Client: The target is the Fur-regulated basic protein FbpA from Terribacillus, or possibly one domain of it: MSVQAAVSLTPEQIKARKERRKVLIEELNRFGVTWYGDRPVKDLSLAELEHLNIRERGYQAKIYTRKMREEEEFGY

The starting nanobody, numbered sequentially along its chain, is: EVQLVESGGGLVQPGGSLRLSCAASGFTFSDYAIAWFRQAPGKEREGVSGIRSGSGSTYYADSVKGRFTISSDNAKNTVYLQMNSLRPEDTAVYYCARAKLPGAFDPDPSYFGYWGKGTLVTVSS

This is the structural model for those sequences.
């Protein structure tokens, strides 16, 4: 009886996880990041998507900041 | 101007090793995916391995996993492909390429806009 409780998800939890996956995939696609390792990001687990999203946000912010600095130097 | 210069190709026996180099210039090295593609006679160009040096992200085609290793030396703006346990089917012209857009990461050749001239790898006894 107790083992089922360790892996069971409610319908609300399943729905929330599906919506969270969709948001994370959309964010990666906005960066042009469609691939991770040997698979498309749409095939990643929620845990993999959460981890990748954290890393990508940091990296993409670095690029954005550099591009903004370059624009200021060239007087745009 | 973006430049990518491959080197390290040659003739090697099956089971042998080669290390390819891609010297890059003309862009911020850490912002772009750089990848190796290969094209054998009569076949379409295919992705082999890629790296985004600024994030450490990498990928490998199934056919080369465990045999090839991609790496970068950010101080030299250079990407390497260490190829071990080479097989006759690895024979191809190997191209280094840079992604069209900063921050993108996709192994499809349509996402790459700058290409080297290629270096020939022949695996034969």
């Amino acid at each position: 009886m107790s083992v089922q409780a360790a892996v069971s998800l409610t319908p609300e939890q399943i729905k929330a996880r599906k919506e969270r996956r969709k948001v994370l995939i959309e964010e990666l696609n906005r960066f042009g990041v469609t691939w991770y390792g040997d698979r498309p990001v749409k095939d990643l687990s929620l845990a993999e998507l959460e981890h990748l999203n954290i890393r990508e946000r940091g990296y993409q912010a670095k690029i954005y900041t550099r591009k903004m600095r370059e624009e200021e130097e060239f007087g745009y | 101007e973006v430049q990518l210069v491959e080197s390290g190709g040659g003739l090697v026996q099956p089971g042998g090793s080669l290390r390819l180099s891609c010297a890059a210039s003309g862009f911020t090295f850490s912002d772009y995916a750089i990848a190796w593609f290969r094209q054998a006679p009569g076949k379409e160009r295919e992705g082999v391995s890629g790296i985004r040096s600024g994030s450490g992200s990498t990928y490998y085609a199934d056919s080369v996993k465990g045999r090839f290793t991609i790496s970068s030396d950010n101080a030299k703006n250079t990407v390497y492909l260490q190829m071990n346990s080479l097989r006759p089917e690895d024979t191809a012209v190997y191209y280094c390429a840079r992604a069209k857009l900063p921050g993108a990461f996709d192994p499809d050749p349509s996402y790459f806009g700058y290409w080297g001239k290629g270096t020939l790898v022949t695996v034969s006894s």

Consultant: All structures and binding effects discussed here come from computation, not measurement.

Client: The binder's Ser57, in CDR2, only grazes the target's Arg55 and Glu56. What's the verdict on Ser57Trp?

Consultant: Favourable: predicted binding improves, and this becomes the working design. Tryptophan packs against the target's Val33, Tyr36 and Leu52, probably covering a hydrophobic patch that serine is too small to reach.

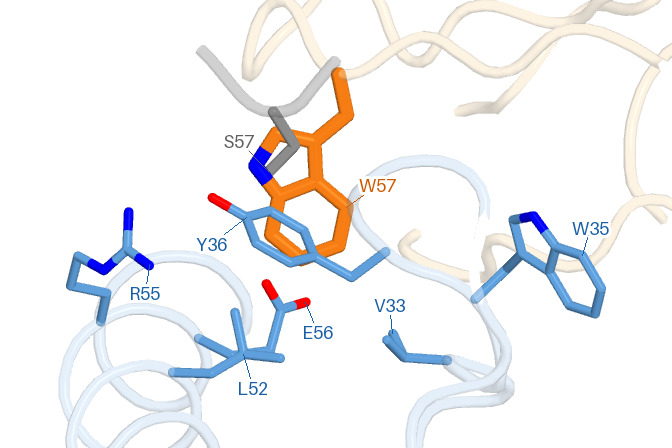
Ser57Trp near the target's Val33, Tyr36 and Leu52, with the old side chain gray, the new one orange and target residues blue. Each close-up shows one of several predicted models, with close polar atoms joined by dashes; the text counts only contacts that most of the models share.

Client: In CDR1, Ser30 has a backbone hydrogen bond with the target's Tyr59. In CDR2, Arg52 packs on that tyrosine and forms a salt bridge with the target's Glu56, while the binder's own Tyr59 rests on the target's Trp35. CDR3's Asp106 hydrogen-bonds to the target's Thr34. Any binding penalty from Ser30Gly + Arg52Gly + Tyr59Thr + Asp106Ala?

Consultant: Yes, a large predicted penalty, and no reliable bound structure emerges. Removing a salt bridge, aromatic packing and a hydrogen bond together may be too much, though their shares can't be separated.

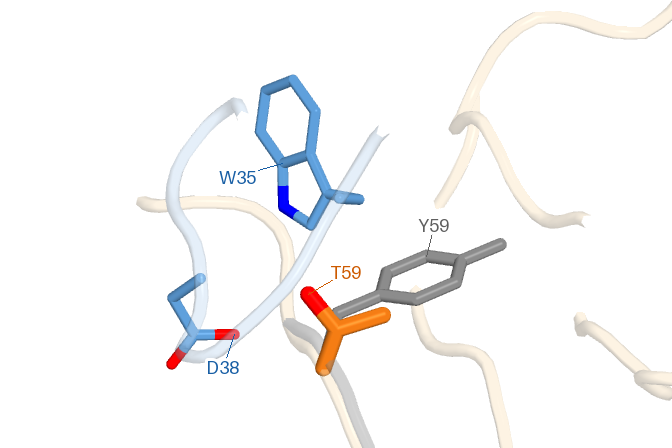
Tyr59Thr, overlaid on the earlier design's pose, beside the target's Trp35 and Asp38.

Client: CDR2's Ser55 touches the target's Tyr59, and Trp57 covers that hydrophobic patch. In CDR3, Leu101 has no steady contact and Pro102 packs on the target's Ile63 and Lys67. What is the net effect of Ser55Phe + Trp57Asn + Leu101Asp + Pro102Ala?

Consultant: A large net gain in predicted binding, so all four enter the working design. Phe55 lies against the target's Leu52, Arg55, Glu56 and Tyr59, with a backbone hydrogen bond to that arginine. Asn57 keeps only the target's Tyr36, Asp101 makes no lasting contact, and Ala102 merely brushes the surface. The binder's Phe105 gains a backbone hydrogen bond to the target's Thr34, while its Asp31 loses a salt bridge to the target's Lys67. The new ring's broad packing is a plausible cause, but this step doesn't isolate it.

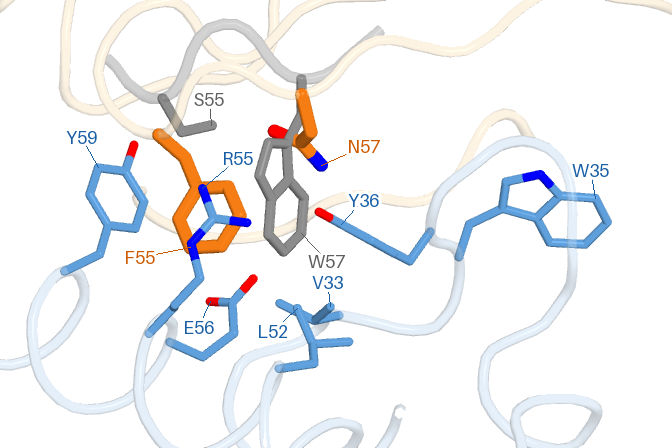
Ser55Phe + Trp57Asn with the target's Tyr36, Leu52, Arg55, Glu56 and Tyr59.

Client: In CDR3, Gly103 has a backbone hydrogen bond to the target's Gln60, and Tyr111 skims the target's Gly32 and Thr34. How does Gly103Thr + Tyr111Asp fare?

Consultant: Very unfavourably, with much weaker predicted binding and no dependable pose. A branched threonine may not fit where glycine lets the loop approach closely, or the added charge may be responsible.

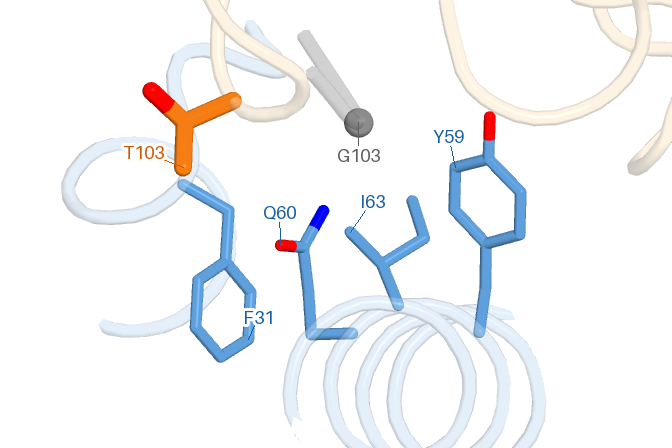
Gly103Thr near the target's Phe31, Tyr59, Gln60 and Ile63.

Client: Asp106 packs on and hydrogen-bonds to the target's Thr34, and neighbouring Pro107 sits against the target's Trp35. Does Asp106Glu + Pro107Ser carry a penalty?

Consultant: Yes, a heavy one in the predictions. Glu106 keeps the hydrogen bond and reaches the target's Gly32, but Ser107 hardly meets the tryptophan. The binder's Phe105 picks up packing on the target's Val33 yet loses backbone hydrogen bonds to Thr34 and Trp35. Proline's rigidity may help hold CDR3 against this target loop, though the longer acid could also disturb it.

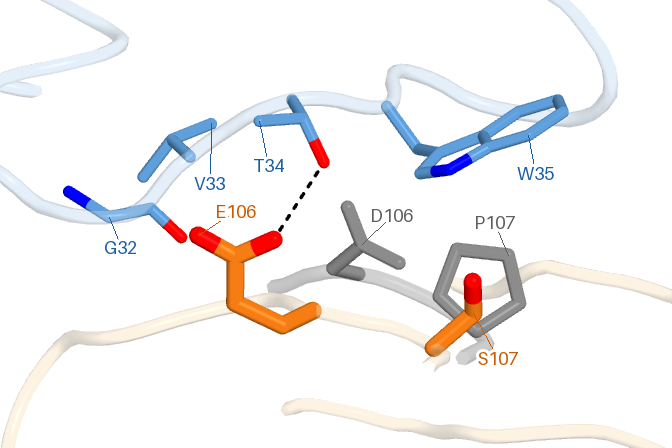
Asp106Glu + Pro107Ser along the target's Gly32, Val33, Thr34 and Trp35.

Client: CDR1's Asp31 has a salt bridge to the target's Arg66, packing on Ile63 and a backbone hydrogen bond to Tyr59. The binder's Arg52 and Gly103 hold the target's Glu56 and Gln60 respectively. Phe105 pairs its backbone with the target's Gly32, Thr34 and Trp35, and packs on that tryptophan. What does Asp31Phe + Arg52Lys + Gly103Ser + Phe105Tyr do overall?

Consultant: It brings a large net loss in predicted binding, leaving the pose uncertain. Phenylalanine can't form aspartate's salt bridge, and even the milder swaps alter hydrogen bonding or backbone freedom. Any of them could contribute.

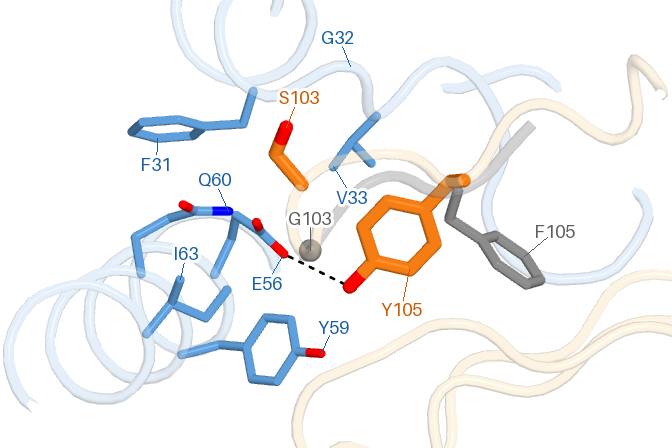
Phe105Tyr + Gly103Ser near the target's Gly32, Val33, Glu56 and Gln60.

Client: The binder's Tyr59 packs on the target's Trp35, while Tyr111 makes only glancing contact with the target's Gly32 and Thr34. Your verdict on Tyr59Phe + Tyr111Thr?

Consultant: Favourable: binding is predicted to improve, and both join the working design. Phe59 still packs on the tryptophan, suggesting the hydroxyl is dispensable. Thr111 has no steady contact, and Phe105 gives up its extra hydrogen bond to the target's Thr34. These contacts don't explain the gain.

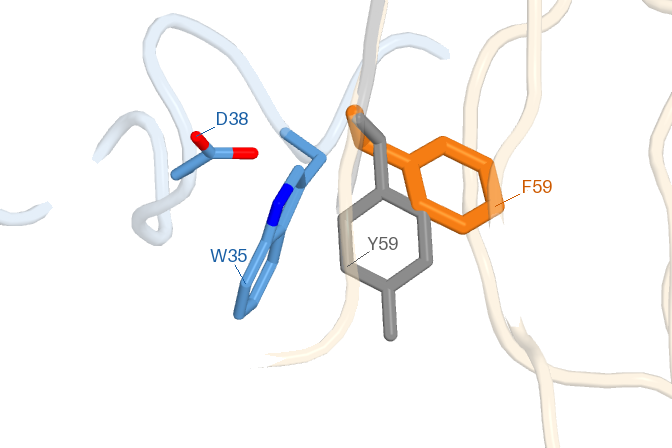
Tyr59Phe beside the target's Trp35 and Asp38.

Client: In CDR1, Thr28 packs on the target's Arg66, Asp31 pairs with that arginine, and both Ser30 and Asp31 make backbone hydrogen bonds to the target's Tyr59. Phe55 spans the helical surface from the target's Leu52 to Tyr59. Any penalty from Thr28Asp + Ser30Ala + Asp31Glu + Phe55Asn?

Consultant: Yes, a large computed penalty. Ala30 keeps its hydrogen bond and Glu31 keeps the salt bridge but not the tyrosine bond, while Asp28 loses steady contact. Asn55 trades all the ring's packing for a hydrogen bond to the target's Glu56, probably a poor exchange. The framework's Tyr60 also loses a backbone hydrogen bond to the target's Asp38.

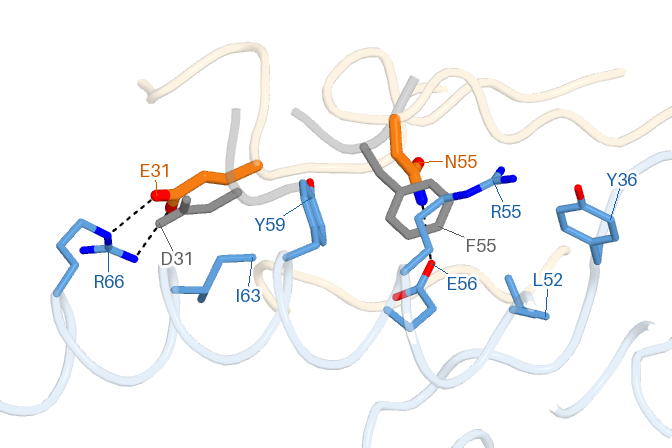
Phe55Asn + Asp31Glu with the target's Leu52, Glu56, Tyr59, Ile63 and Arg66.

Client: Phe55 covers that helical surface. Phe105 now packs on the target's Val33 and Trp35 and pairs its backbone with Gly32 and Thr34. What is the net effect of Phe55Ser + Phe105Leu?

Consultant: A large net loss is predicted. Ser55 touches only the target's Tyr59, and Leu105 keeps the backbone bonds without the packing. Other contacts shift: the binder gains hydrogen bonds to the target's Gly37 and Glu56, but its Thr28, Asp31 and Asn57 each lose a contact. The new polar bonds apparently can't replace two aromatic rings.

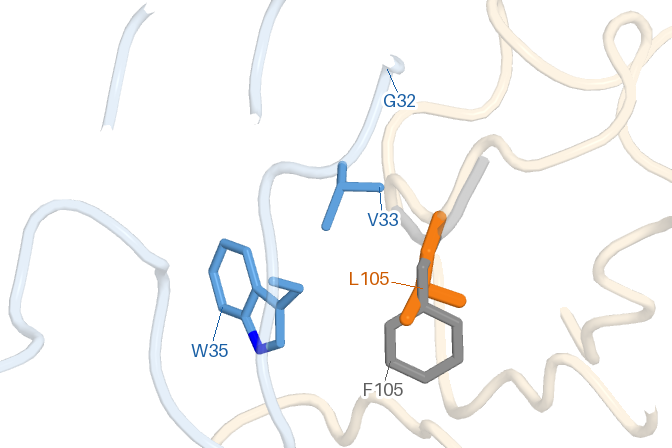
Phe105Leu beside the target's Gly32, Val33 and Trp35.

Client: Starting from that same Phe105, against the target's Val33 and Trp35, what's the verdict on Phe105Trp alone?

Consultant: Unfavourable, with weaker predicted binding. Tryptophan retains the local contacts, but the binder's Phe55, Asn57 and Phe59 lose their packing on the target's Leu52, Tyr36 and Trp35 respectively. The larger ring may nudge CDR2 out of position.

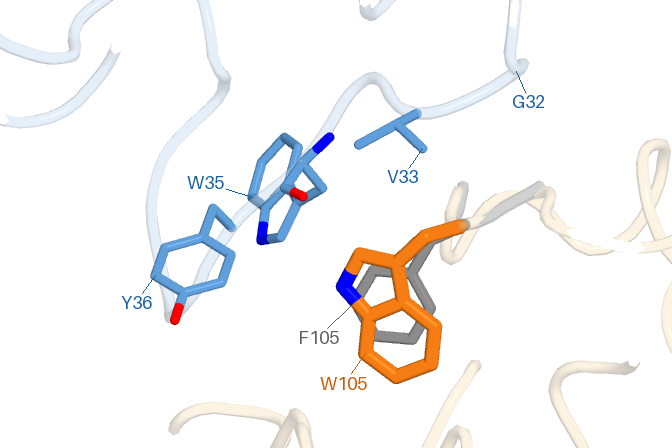
Phe105Trp with the target's Gly32, Val33, Trp35 and Tyr36.

Client: Asp31 engages the target's Tyr59, Ile63 and Arg66, and CDR2's Gly54 just brushes that tyrosine. Is there a cost to Asp31Ser + Gly54Thr?

Consultant: Yes, a steep predicted cost, with no trustworthy pose. Serine lacks the charge to pair with the arginine, and threonine may strain or crowd CDR2. Either could matter.

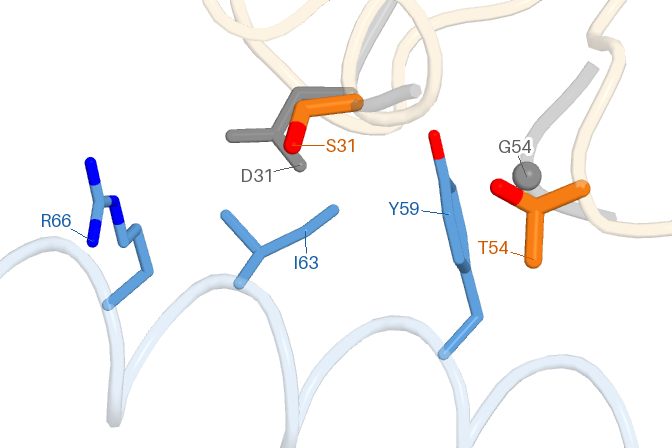
Asp31Ser + Gly54Thr near the target's Tyr59, Ile63 and Arg66.

Client: Asp31 holds the target's Arg66, Phe55 lies across its helical surface, and Phe59 and Pro107 both touch its Trp35. Where does Asp31Ser + Phe55Glu + Phe59Tyr + Pro107Leu leave binding?

Consultant: At a large predicted net loss, without a convincing complex. Besides the missing salt bridge and proline, glutamate would put a negative charge near the target's Glu56, which may repel it.

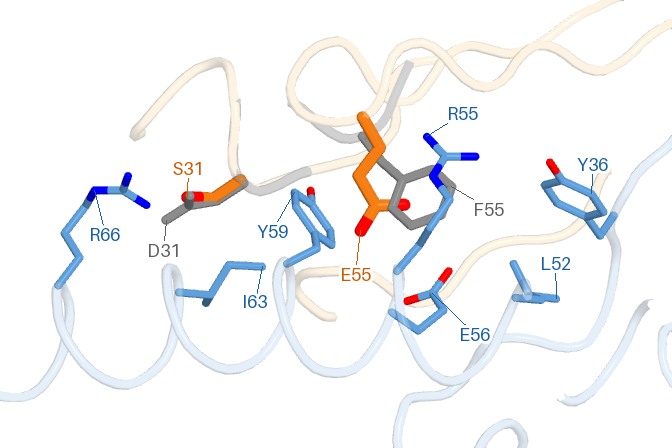
Phe55Glu + Asp31Ser, overlaid on the earlier design's pose, near the target's Arg55, Glu56, Tyr59 and Arg66.

Client: Asn57 packs on the target's Tyr36, and CDR3's Ala104 on the target's Gly32. How do you judge Asn57Ile + Ala104Gly?

Consultant: Strongly unfavourable in the predictions, and the pose is unresolved. Tryptophan was accommodated at 57 earlier, so hydrophobicity alone is an unlikely cause. Isoleucine's branching may fit poorly, or a second consecutive glycine may loosen CDR3.

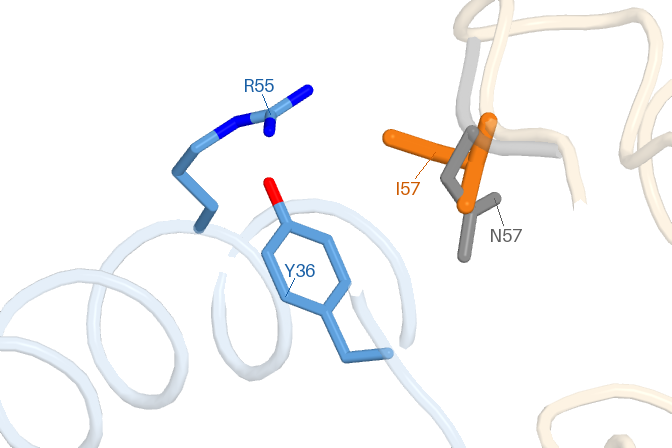
Asn57Ile, overlaid on the earlier design's pose, beside the target's Tyr36 and Arg55.

Client: Thr28 touches the target's Arg66, Gly54 skims its Tyr59, Phe55 covers its Leu52, Arg55, Glu56 and Tyr59, and Phe105 packs on its Val33 and Trp35. Any penalty from Thr28Trp + Gly54Ile + Phe55Leu + Phe105Met?

Consultant: Yes, a large modelled penalty. Trp28 adds a hydrogen bond to the target's Glu70, Ile54 packs on its Tyr59, and Met105 adds a backbone bond to its Trp35. However, Leu55 packs only on that tyrosine, Met105 only on the target's Val33, and Tyr60 loses its bond to the target's Asp38. Nonpolar chains seem to be poor stand-ins for the two flat rings.

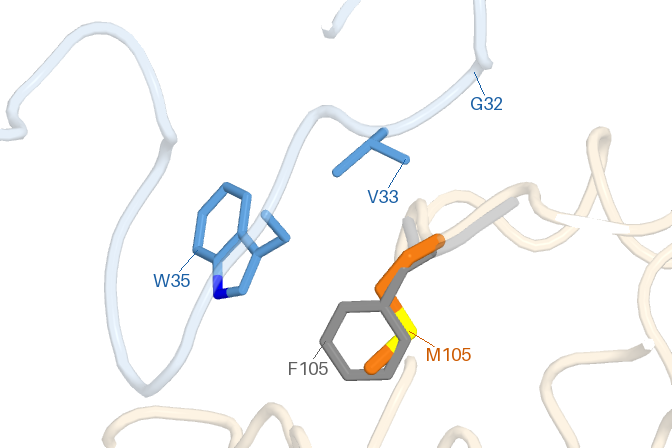
Phe105Met beside the target's Gly32, Val33 and Trp35.

Client: Thr28 and Asp31 meet the target's Arg66, Arg52 pairs with its Glu56, and Asp106 bonds to its Thr34. What's the net effect of Thr28Ala + Asp31Thr + Arg52Trp + Asp106Asn?

Consultant: A large net loss in predicted binding, and no pose can be trusted. Two salt bridges become impossible at once, a likely but unproven explanation.

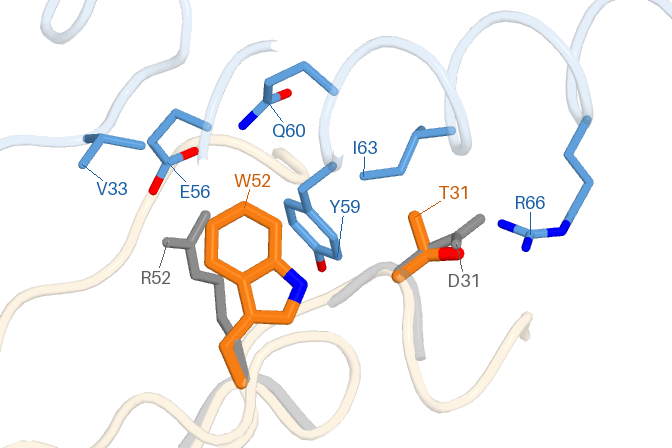
Arg52Trp + Asp31Thr, overlaid on the earlier design's pose, near the target's Glu56, Tyr59, Ile63 and Arg66.

Client: Asp31 pairs with the target's Arg66, Gly103 bonds to its Gln60, and Phe59 and Phe105 both pack on its Trp35. And the verdict on Asp31Glu + Phe59Leu + Gly103Asn + Phe105Ile?

Consultant: Unfavourable, with far weaker predicted binding and no settled pose. Glutamate preserved the salt bridge before, so the two lost rings or the added bulk at 103 are perhaps likelier causes.

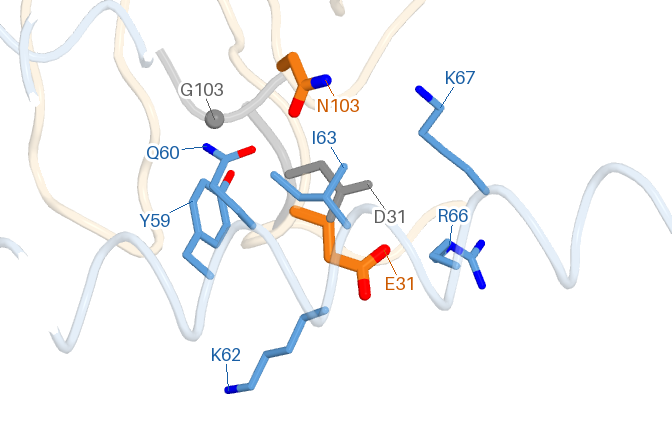
Asp31Glu + Gly103Asn near the target's Tyr59, Gln60, Ile63 and Arg66.

Client: Which design comes out best overall?

Consultant: The working design, carrying Ser55Phe + Ser57Asn + Tyr59Phe + Leu101Asp + Pro102Ala + Tyr111Thr. It is predicted to bind far better than the start, with a confidently modelled interface: EVQLVESGGGLVQPGGSLRLSCAASGFTFSDYAIAWFRQAPGKEREGVSGIRSGFGNTFYADSVKGRFTISSDNAKNTVYLQMNSLRPEDTAVYYCARAKDAGAFDPDPSTFGYWGKGTLVTVSS

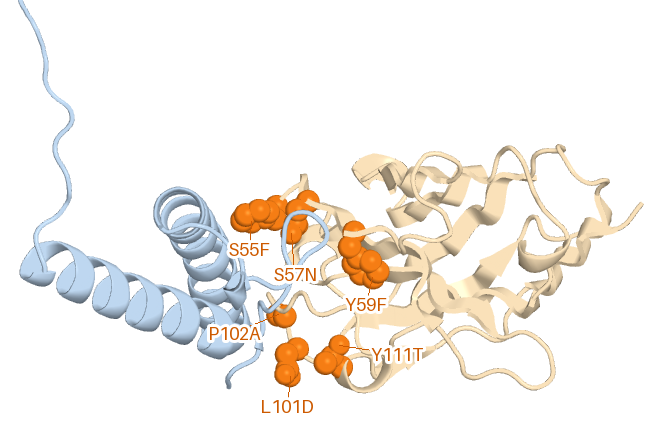
The whole final complex, with the target pale blue, the binder pale orange and side chains that differ from the start as orange spheres.

Client: So what does this target want from a binder?

Consultant: The predictions favor a binder that grips both the target's loop from Gly32 to Asp38 and its helical surface from Leu52 to Arg66. On the loop, the binder's Phe105 pairs backbone to backbone, and its ring joins Phe59 and Pro107 around the target's Trp35. The binder's Ala104 packs on the target's Gly32, Asp106 bonds to Thr34, and framework Tyr60 and Lys65 hold Asp38. On the helical side, the predictions favor a flat ring at binder position 55, a positive Arg52 opposite the target's Glu56, a negative Asp31 opposite its Arg66, and a compact Gly103 beside its Gln60. Position 57 accommodates tryptophan or asparagine against the target's Tyr36, depending on its neighbours.

They disfavor enlarging Phe105 to tryptophan, the one loss traced to a single substitution. Trading the rings for smaller or non-aromatic side chains, removing the salt bridges, and replacing Gly103 or Pro107 also look best avoided, though that evidence comes from combined substitutions.